Mutations in a nanobody designed against a VapC family toxin

The target was a type II toxin-antitoxin system VapC family toxin from Moraxella.

Target sequence: MTKLLIDTDVMIKLTRGNNQAIQLLNTYQKQHQLCVSSINRYELLIGSRNKSELKDLLELLTFFNTLSLNNEIAQMAEKLIIDYNLSHNLQLADALIASTALVNDVGLLSRNKKDFQYTDKINLISYPNS

Starting nanobody, numbered sequentially along the chain: QVQLVESGGGLVQAGGSLRLSCAASGRTFSRYDSGWFRQAPGKEREFVAAIRRSDGSTYYADSVKGRFTISRDNAKNTVYLQMNSLKPEDTAVYYCAAFVAIIYDGVVGFLVAYWGQGTQVTVSS

Backbone model:
Amino acid sequence: MTKLLIDTDVMIKLTRGNNQAIQLLNTYQKQHQLCVSSINRYELLIGSRNKSELKDLLELLTFFNTLSLNNEIAQMAEKLIIDYNLSHNLQLADALIASTALVNDVGLLSRNKKDFQYTDKINLISYPNS
Amino acid sequence: QVQLVESGGGLVQAGGSLRLSCAASGRTFSRYDSGWFRQAPGKEREFVAAIRRSDGSTYYADSVKGRFTISRDNAKNTVYLQMNSLKPEDTAVYYCAAFVAIIYDGVVGFLVAYWGQGTQVTVSS
């Protein structure tokens, strides 16, 4: 099964009970190994508002393969920041998420394709109606 | 691996009751939240009810609150849906599911690990 990296904005919609995100990810988990980057995990964990939500989130994340940061991803992210920060305002989190996708050779599912589409060679999977 | 087998569906008049059962097998069933979903012809599958594995808390779609009751017998690895005051709009295929729920303010997000085969419920007027 091909791996698919799920961006934080899609995961937020899932955790908030959005019907479209629920349907999409439940369909994709039949076709793909669903993944998150370390950065996606950190953003979701920081967004938890109480211990009950944190517990549910940690349990949900066991269904996702974590594509962990490593030296190659860090070096790629610096290269992307050099290439795209001044021209496109590429931010640290997005550079690391994009680099995770590039280094692991996986598609990235995101609601905000404009944040990634200028990145060379990224396989960006469009979220429906985006 | 988990296998889920539903039973108890059928034809019932509006205002009537049915009790659905879902017999689960597999050593990992206890790791999941359990629940019921339904799908009417031409519609998307929708959440009906959930019961948490951790504390037995229950959650319901607004359309069934007060009429449906979910329960779980851990000794029998069986999940039940008691459906009272049935309406024609409750007509659907009902699916048992094992899933991971994330619940905040009563709103249920979920990722389903296993589905049952479905059982038909038809409510006549």

All structures and outcomes here were computed, and none has been tested at the bench.

The first variant combined R53E, V107F, F110S and L111I. The binder's Arg53, in CDR2, had formed a salt bridge with the target's Glu59. In CDR3, Val107 had grazed the target's Arg16 and Gly17, Phe110 had rested against Ile22 with a backbone hydrogen bond to Asn26, and Leu111 had sat among Leu25, Asn26, Gln29, Phe63 and Phe64. Upon these mutations, the complex was predicted to form far less readily, and the starting sequence remained the working design. No reliable pose emerged. Facing Glu59 with another acid and removing an aromatic ring from Ile22 are both plausible costs, but no single mutation can be blamed.

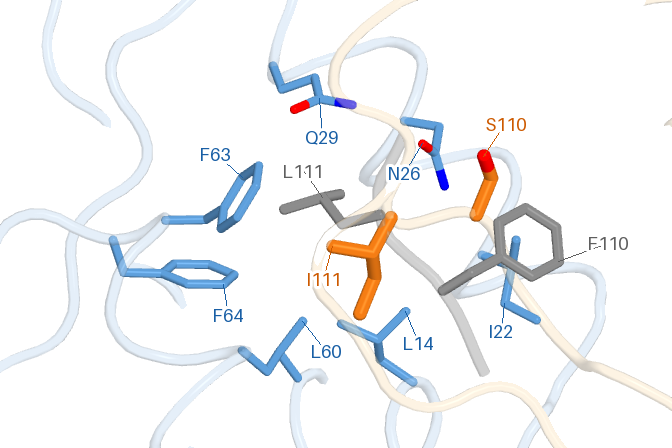
L111I and F110S laid onto the earlier pose near the target's Ile22, Asn26, Phe63 and Phe64, with old side chains in gray, new ones in orange and target residues in blue. Throughout, dashed lines are the polar contacts of just the one model drawn; the text counts only contacts that most of the models share.

L111S changed only the leucine that lay against the target's Leu25, Phe63 and Phe64. For this variant, the interface was predicted to bind far worse, and the leucine stayed. The binder could not be placed with confidence. Serine is small and polar, so it probably left this largely hydrophobic patch unfilled.

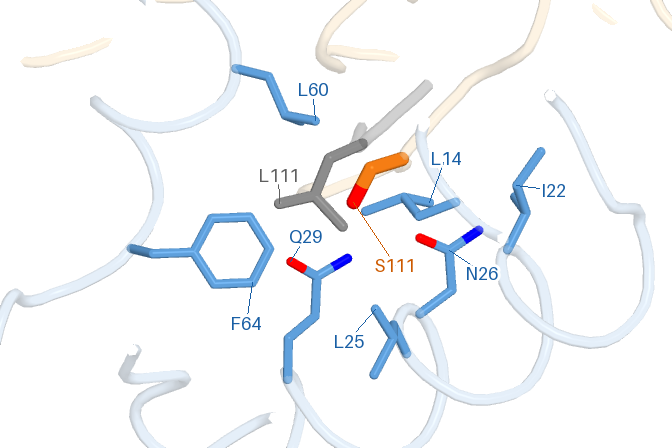
L111S with the target's Leu14, Leu25, Leu60 and Phe64.

R52N replaced the CDR2 arginine that paired with the target's Asp56. When introduced into the working design, it severely impaired predicted binding and was not kept. Again there was no dependable pose. Asparagine has neither the charge nor the reach of arginine, which suggests that the salt bridge mattered.

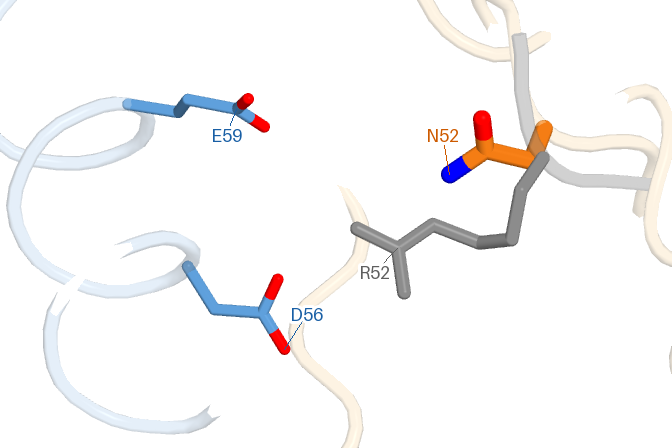
R52N with the target's Asp56 and Glu59.

R52P put proline in place of the same partner of Asp56. According to the prediction, this variant bound worse than the working design, so Arg52 was retained. Pro52 made no consistent contact with the target. Loss of the charge pair would account for both results at this position, although the contacts do not explain why proline cost less than asparagine.

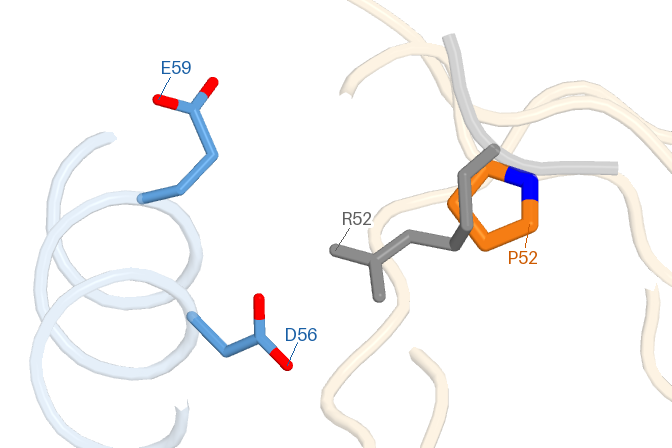
R52P with the target's Asp56 and Glu59.

I102L, V108Y, V112Q and A113W came together in CDR3. Ile102 had lain against the target's Thr15, Asp56 and Leu57, and Val108 had brushed Gly17 and Ile22. The backbone of Val112 had hydrogen bonded to Asn26 and Gln29, while Ala113 had touched Phe63. Introducing the set brought a decline in predicted binding, and it was dropped.

The pose shifted, with Leu102 now against the target's Leu14, Ile22 and Leu60. Tyr108 hydrogen bonded to the Thr15 backbone and leaned on Arg16 and Gly17, Gln112 kept the backbone bond to Asn26, and Trp113 only skimmed Asn26 and Gln29. CDR2 found new contacts with Glu59 and Phe63, but the binder's Ile103 lost its backbone bond to Asp56, Val100 left Leu60, and Phe110 left Ile22. The new contacts apparently did not make up for the disturbed seating of CDR3.

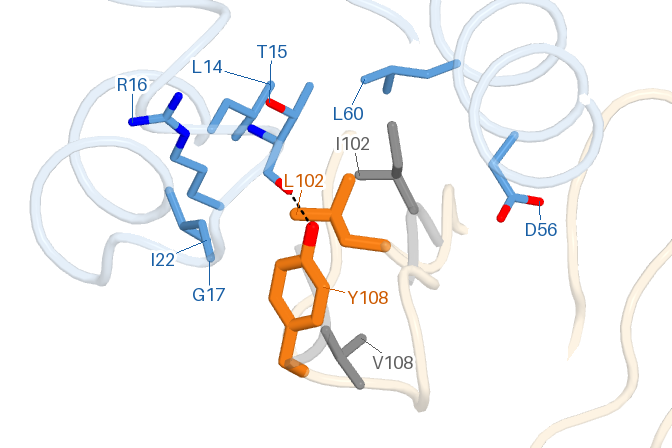
I102L and V108Y with the target's Leu14, Thr15, Arg16, Gly17, Ile22 and Leu60.

V100Y altered a CDR3 valine that sat against Glu59, Leu60 and Phe63 on a target helix. Upon this mutation, the modelled complex formed less readily, and the working design was unchanged. Tyrosine touched the same residues, so the contacts alone offer no explanation. Its large ring may simply have been harder to accommodate against the helix.

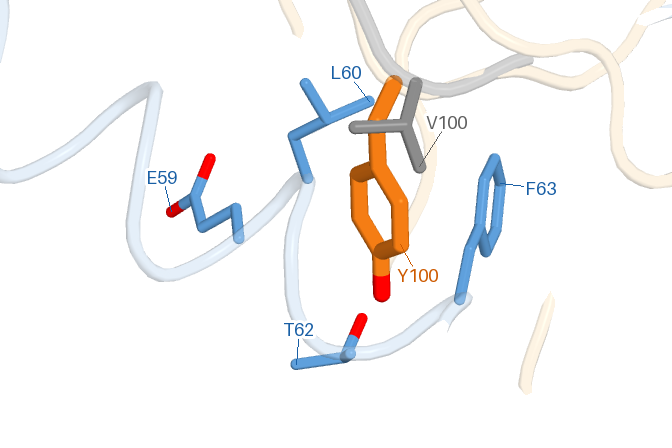
V100Y with the target's Glu59, Leu60, Thr62 and Phe63.

V107S changed the CDR3 valine that made only glancing contact with the target's Arg16 and Gly17. For this variant, the interface was predicted to bind better, and it became the working design. Ser107 settled against Arg16, as did the binder's Tyr104, while Leu111 lost contact with the target's Gln29. A small polar residue probably suited the surroundings of a charged arginine better than a branched hydrocarbon did.

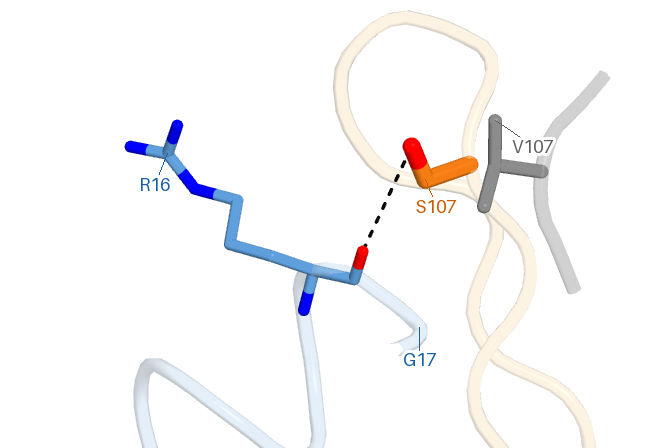
V107S with the target's Arg16 and Gly17.

I102P, G109R, L111I and V112I were then made on the Ser107 background. Ile102 had contacted the target's Thr15, Asp56, Leu57 and Leu60, and Gly109 had lightly touched Leu14, Thr15, Gly17 and Ile22. Leu111 had nestled among Leu14, Leu25, Asn26, Leu60, Phe63 and Phe64, and the Val112 backbone had bonded to Asn26 and Gln29. Together, the mutations greatly impaired predicted binding, and none was kept. No trustworthy pose was found. Proline could have distorted the loop and arginine could have crowded the target, but their effects cannot be separated. Leucine's isomer at 111 had again appeared only alongside other changes, so its own effect remained unknown.

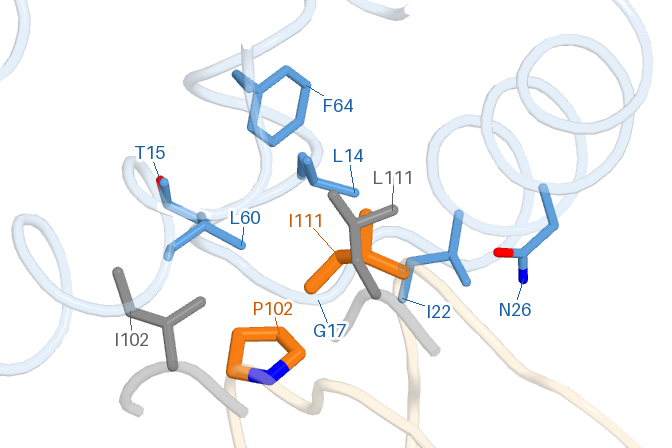
L111I and I102P with the target's Leu14, Thr15, Ile22, Leu60 and Phe64.

L111Q replaced the leucine lying against the target's Leu14, Leu60, Phe63 and Phe64. According to the prediction, this variant bound far worse than the working design, and it was set aside. Its placement on the target was uncertain. Glutamine is much closer to leucine in size than serine is, so the site seemed to need hydrophobic character as well as volume.

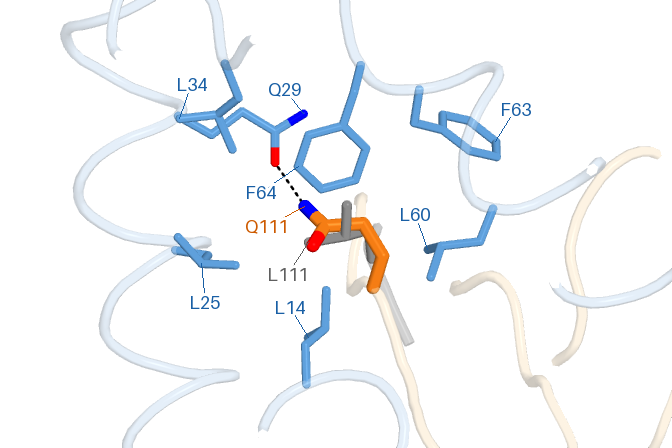
L111Q with the target's Leu14, Leu25, Leu60, Phe63 and Phe64.

G109Y added a ring where the CDR3 glycine had passed by the target's Leu14, Thr15, Gly17 and Ile22. Introducing it gave a steep decline in predicted binding, and the glycine stayed. Tyr109 lay against Gly17 and Ile22, but the pose moved. The binder's Arg52 gained a salt bridge to Glu59 while Arg53 lost its own, Val100 came away from Glu59, and Ile102 traded Asp56 for Leu14. Making room for the ring probably displaced the binder.

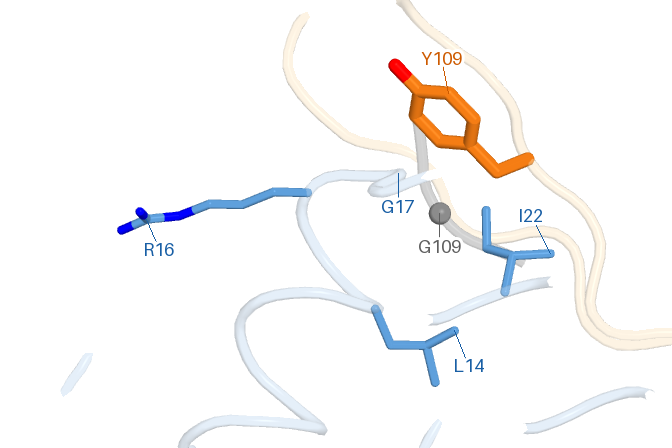
G109Y with the target's Leu14, Arg16, Gly17 and Ile22.

G109M put a flexible, unbranched side chain at the same spot beside the target's Thr15 and Gly17. Upon this mutation, the complex was predicted to form much less readily, and the variant was discarded. It had no well-defined pose, which suggests that even an adaptable side chain found too little room.

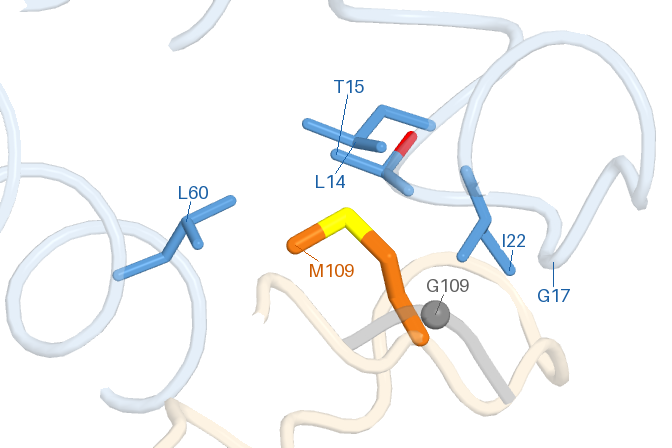
G109M with the target's Leu14, Thr15, Gly17 and Ile22.

G109L exchanged that glycine, near the target's Leu14 and Ile22, for leucine. For this variant, the interface was computed to bind far worse, leaving the working design as it was. No convincing pose resulted, despite the hydrophobic neighbors. Glycine's light contacts had probably reflected a close backbone approach rather than a cavity waiting to be filled, or the loop needed a conformation that glycine adopts most easily.

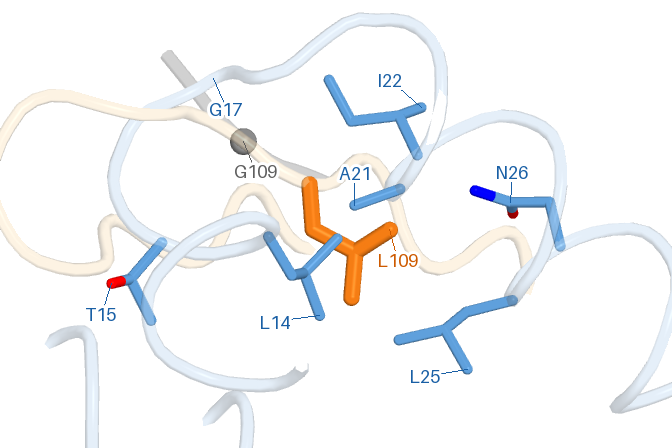
G109L laid onto the earlier pose, with the target's Leu14, Thr15, Gly17 and Ile22.

L111P returned to the leucine among the target's Leu14, Leu25, Leu60, Phe63 and Phe64. When introduced into this binder, it sharply impaired predicted binding and was not carried forward. The complex could not be modelled with confidence. Proline is nonpolar, but it is short and constrains the backbone, so like serine and glutamine it probably could not reproduce leucine's hydrophobic fit.

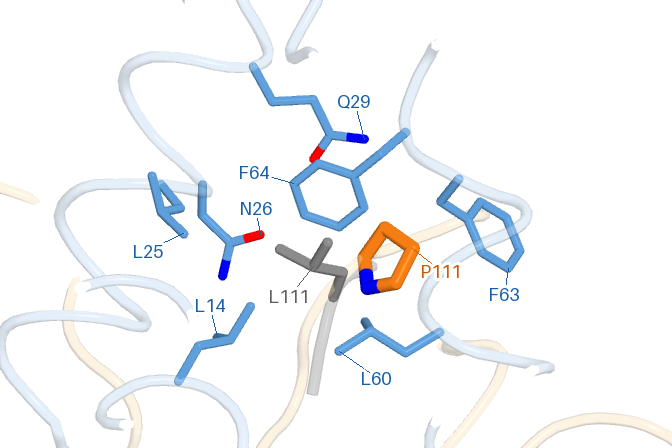
L111P with the target's Leu14, Leu25, Leu60, Phe63 and Phe64.

V100N revisited the valine next to the target's Glu59, Leu60 and Phe63. According to the prediction, this variant bound better than the working design, and it took over that role with Ser107 retained. Asn100 stayed against Glu59 and Phe63, gave up Leu60, and added a hydrogen bond to the Glu59 backbone. That bond may explain the gain, and asparagine supplied it without the bulk of tyrosine.

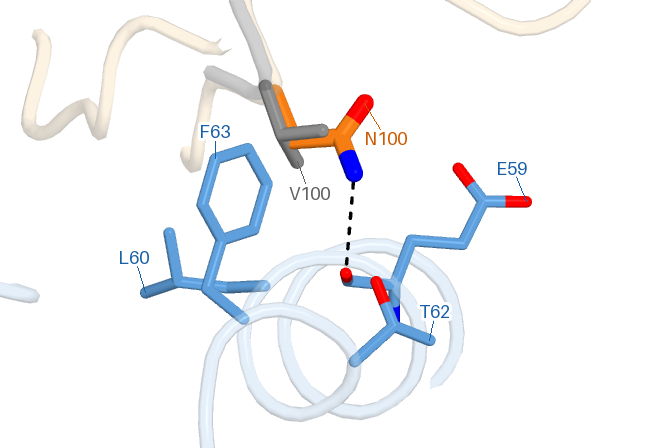
V100N with the target's Glu59, Leu60, Thr62 and Phe63.

N100I, A101I, I103V and D105G followed as a group in CDR3. Asn100 had made the contacts with the target's Glu59 and Phe63 just described. Ala101 had grazed Asp56, Ile103 had by now only brushed Glu53 and Asp56, and Asp105 had formed a salt bridge with Arg49. Introducing these mutations improved predicted binding, and all were carried forward.

Ile100 rested on the target's Phe63, and Ile101 still scarcely met Asp56. The backbone of Val103 hydrogen bonded to Asp56, and that of Gly105 to Arg49 and Glu53. The pose shifted, bringing the binder's framework residues Phe37 and Arg45 to Ile22 and Asn19, respectively, and Ile102 onto Leu60. The binder's Tyr104 left Arg16 and Arg49, and Phe110 lost its backbone bond to Asn26. Glycine may have let the loop settle closer, though no mutation was isolated. Neither the Asn100 hydrogen bond nor the Asp105 salt bridge appeared essential in this new pose.

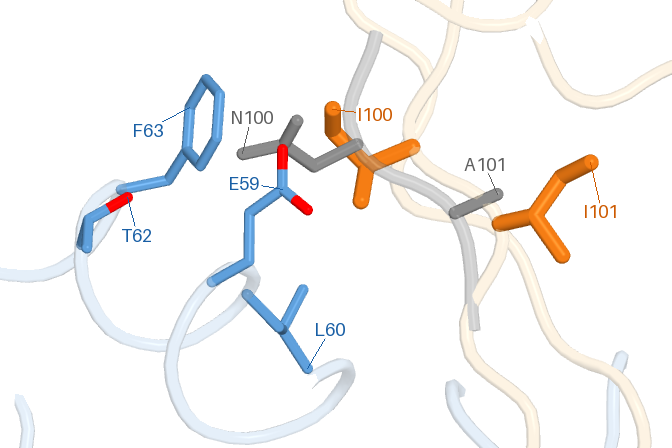
N100I and A101I with the target's Glu59, Leu60, Thr62 and Phe63.

This was the best design overall, with a confidently modelled interface and far better predicted binding than the start. It differed from the starting nanobody by V100I, A101I, I103V, D105G and V107S.

Final sequence: QVQLVESGGGLVQAGGSLRLSCAASGRTFSRYDSGWFRQAPGKEREFVAAIRRSDGSTYYADSVKGRFTISRDNAKNTVYLQMNSLKPEDTAVYYCAAFIIIVYGGSVGFLVAYWGQGTQVTVSS

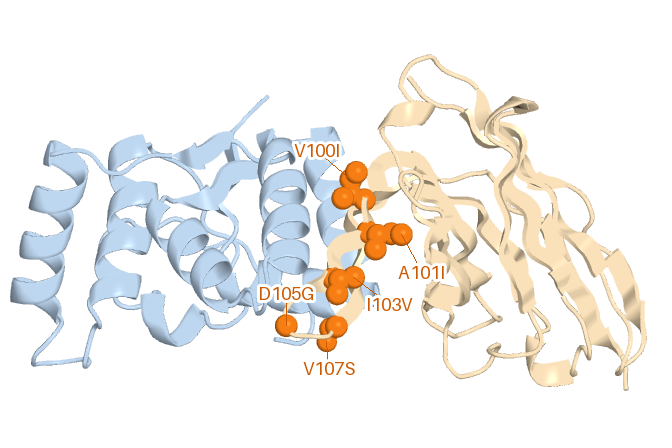
The final complex, with the target in pale blue, the binder in pale orange and side chains that differ from the start as orange spheres.

Against this target, the predictions favor a binder with leucine at 111 to fill the hydrophobic patch of Leu14, Leu60, Phe63 and Phe64, and arginine at 52 to pair with Asp56. They favor glycine at 109, whose backbone bonded to that of the target's Thr15 in the final model, and a small polar residue at 107 beside Arg16. Position 100, next to Phe63, accepted modestly sized side chains, either polar or nonpolar.

The best model also placed the binder's Arg53 against Glu59, Ile102 against Leu57 and Leu60, and Phe110 against Ile22. Its Tyr104 lay among the target's Ile12, Thr15, Leu44 and Leu57, and the CDR3 backbone bonded to Gly17, Asn26, Arg49, Glu53 and Asp56, although none of these contacts was tested alone. The predictions argue against polar residues or proline at 111, bulky side chains at 109, a large ring at 100, and removing the positive charge at 52.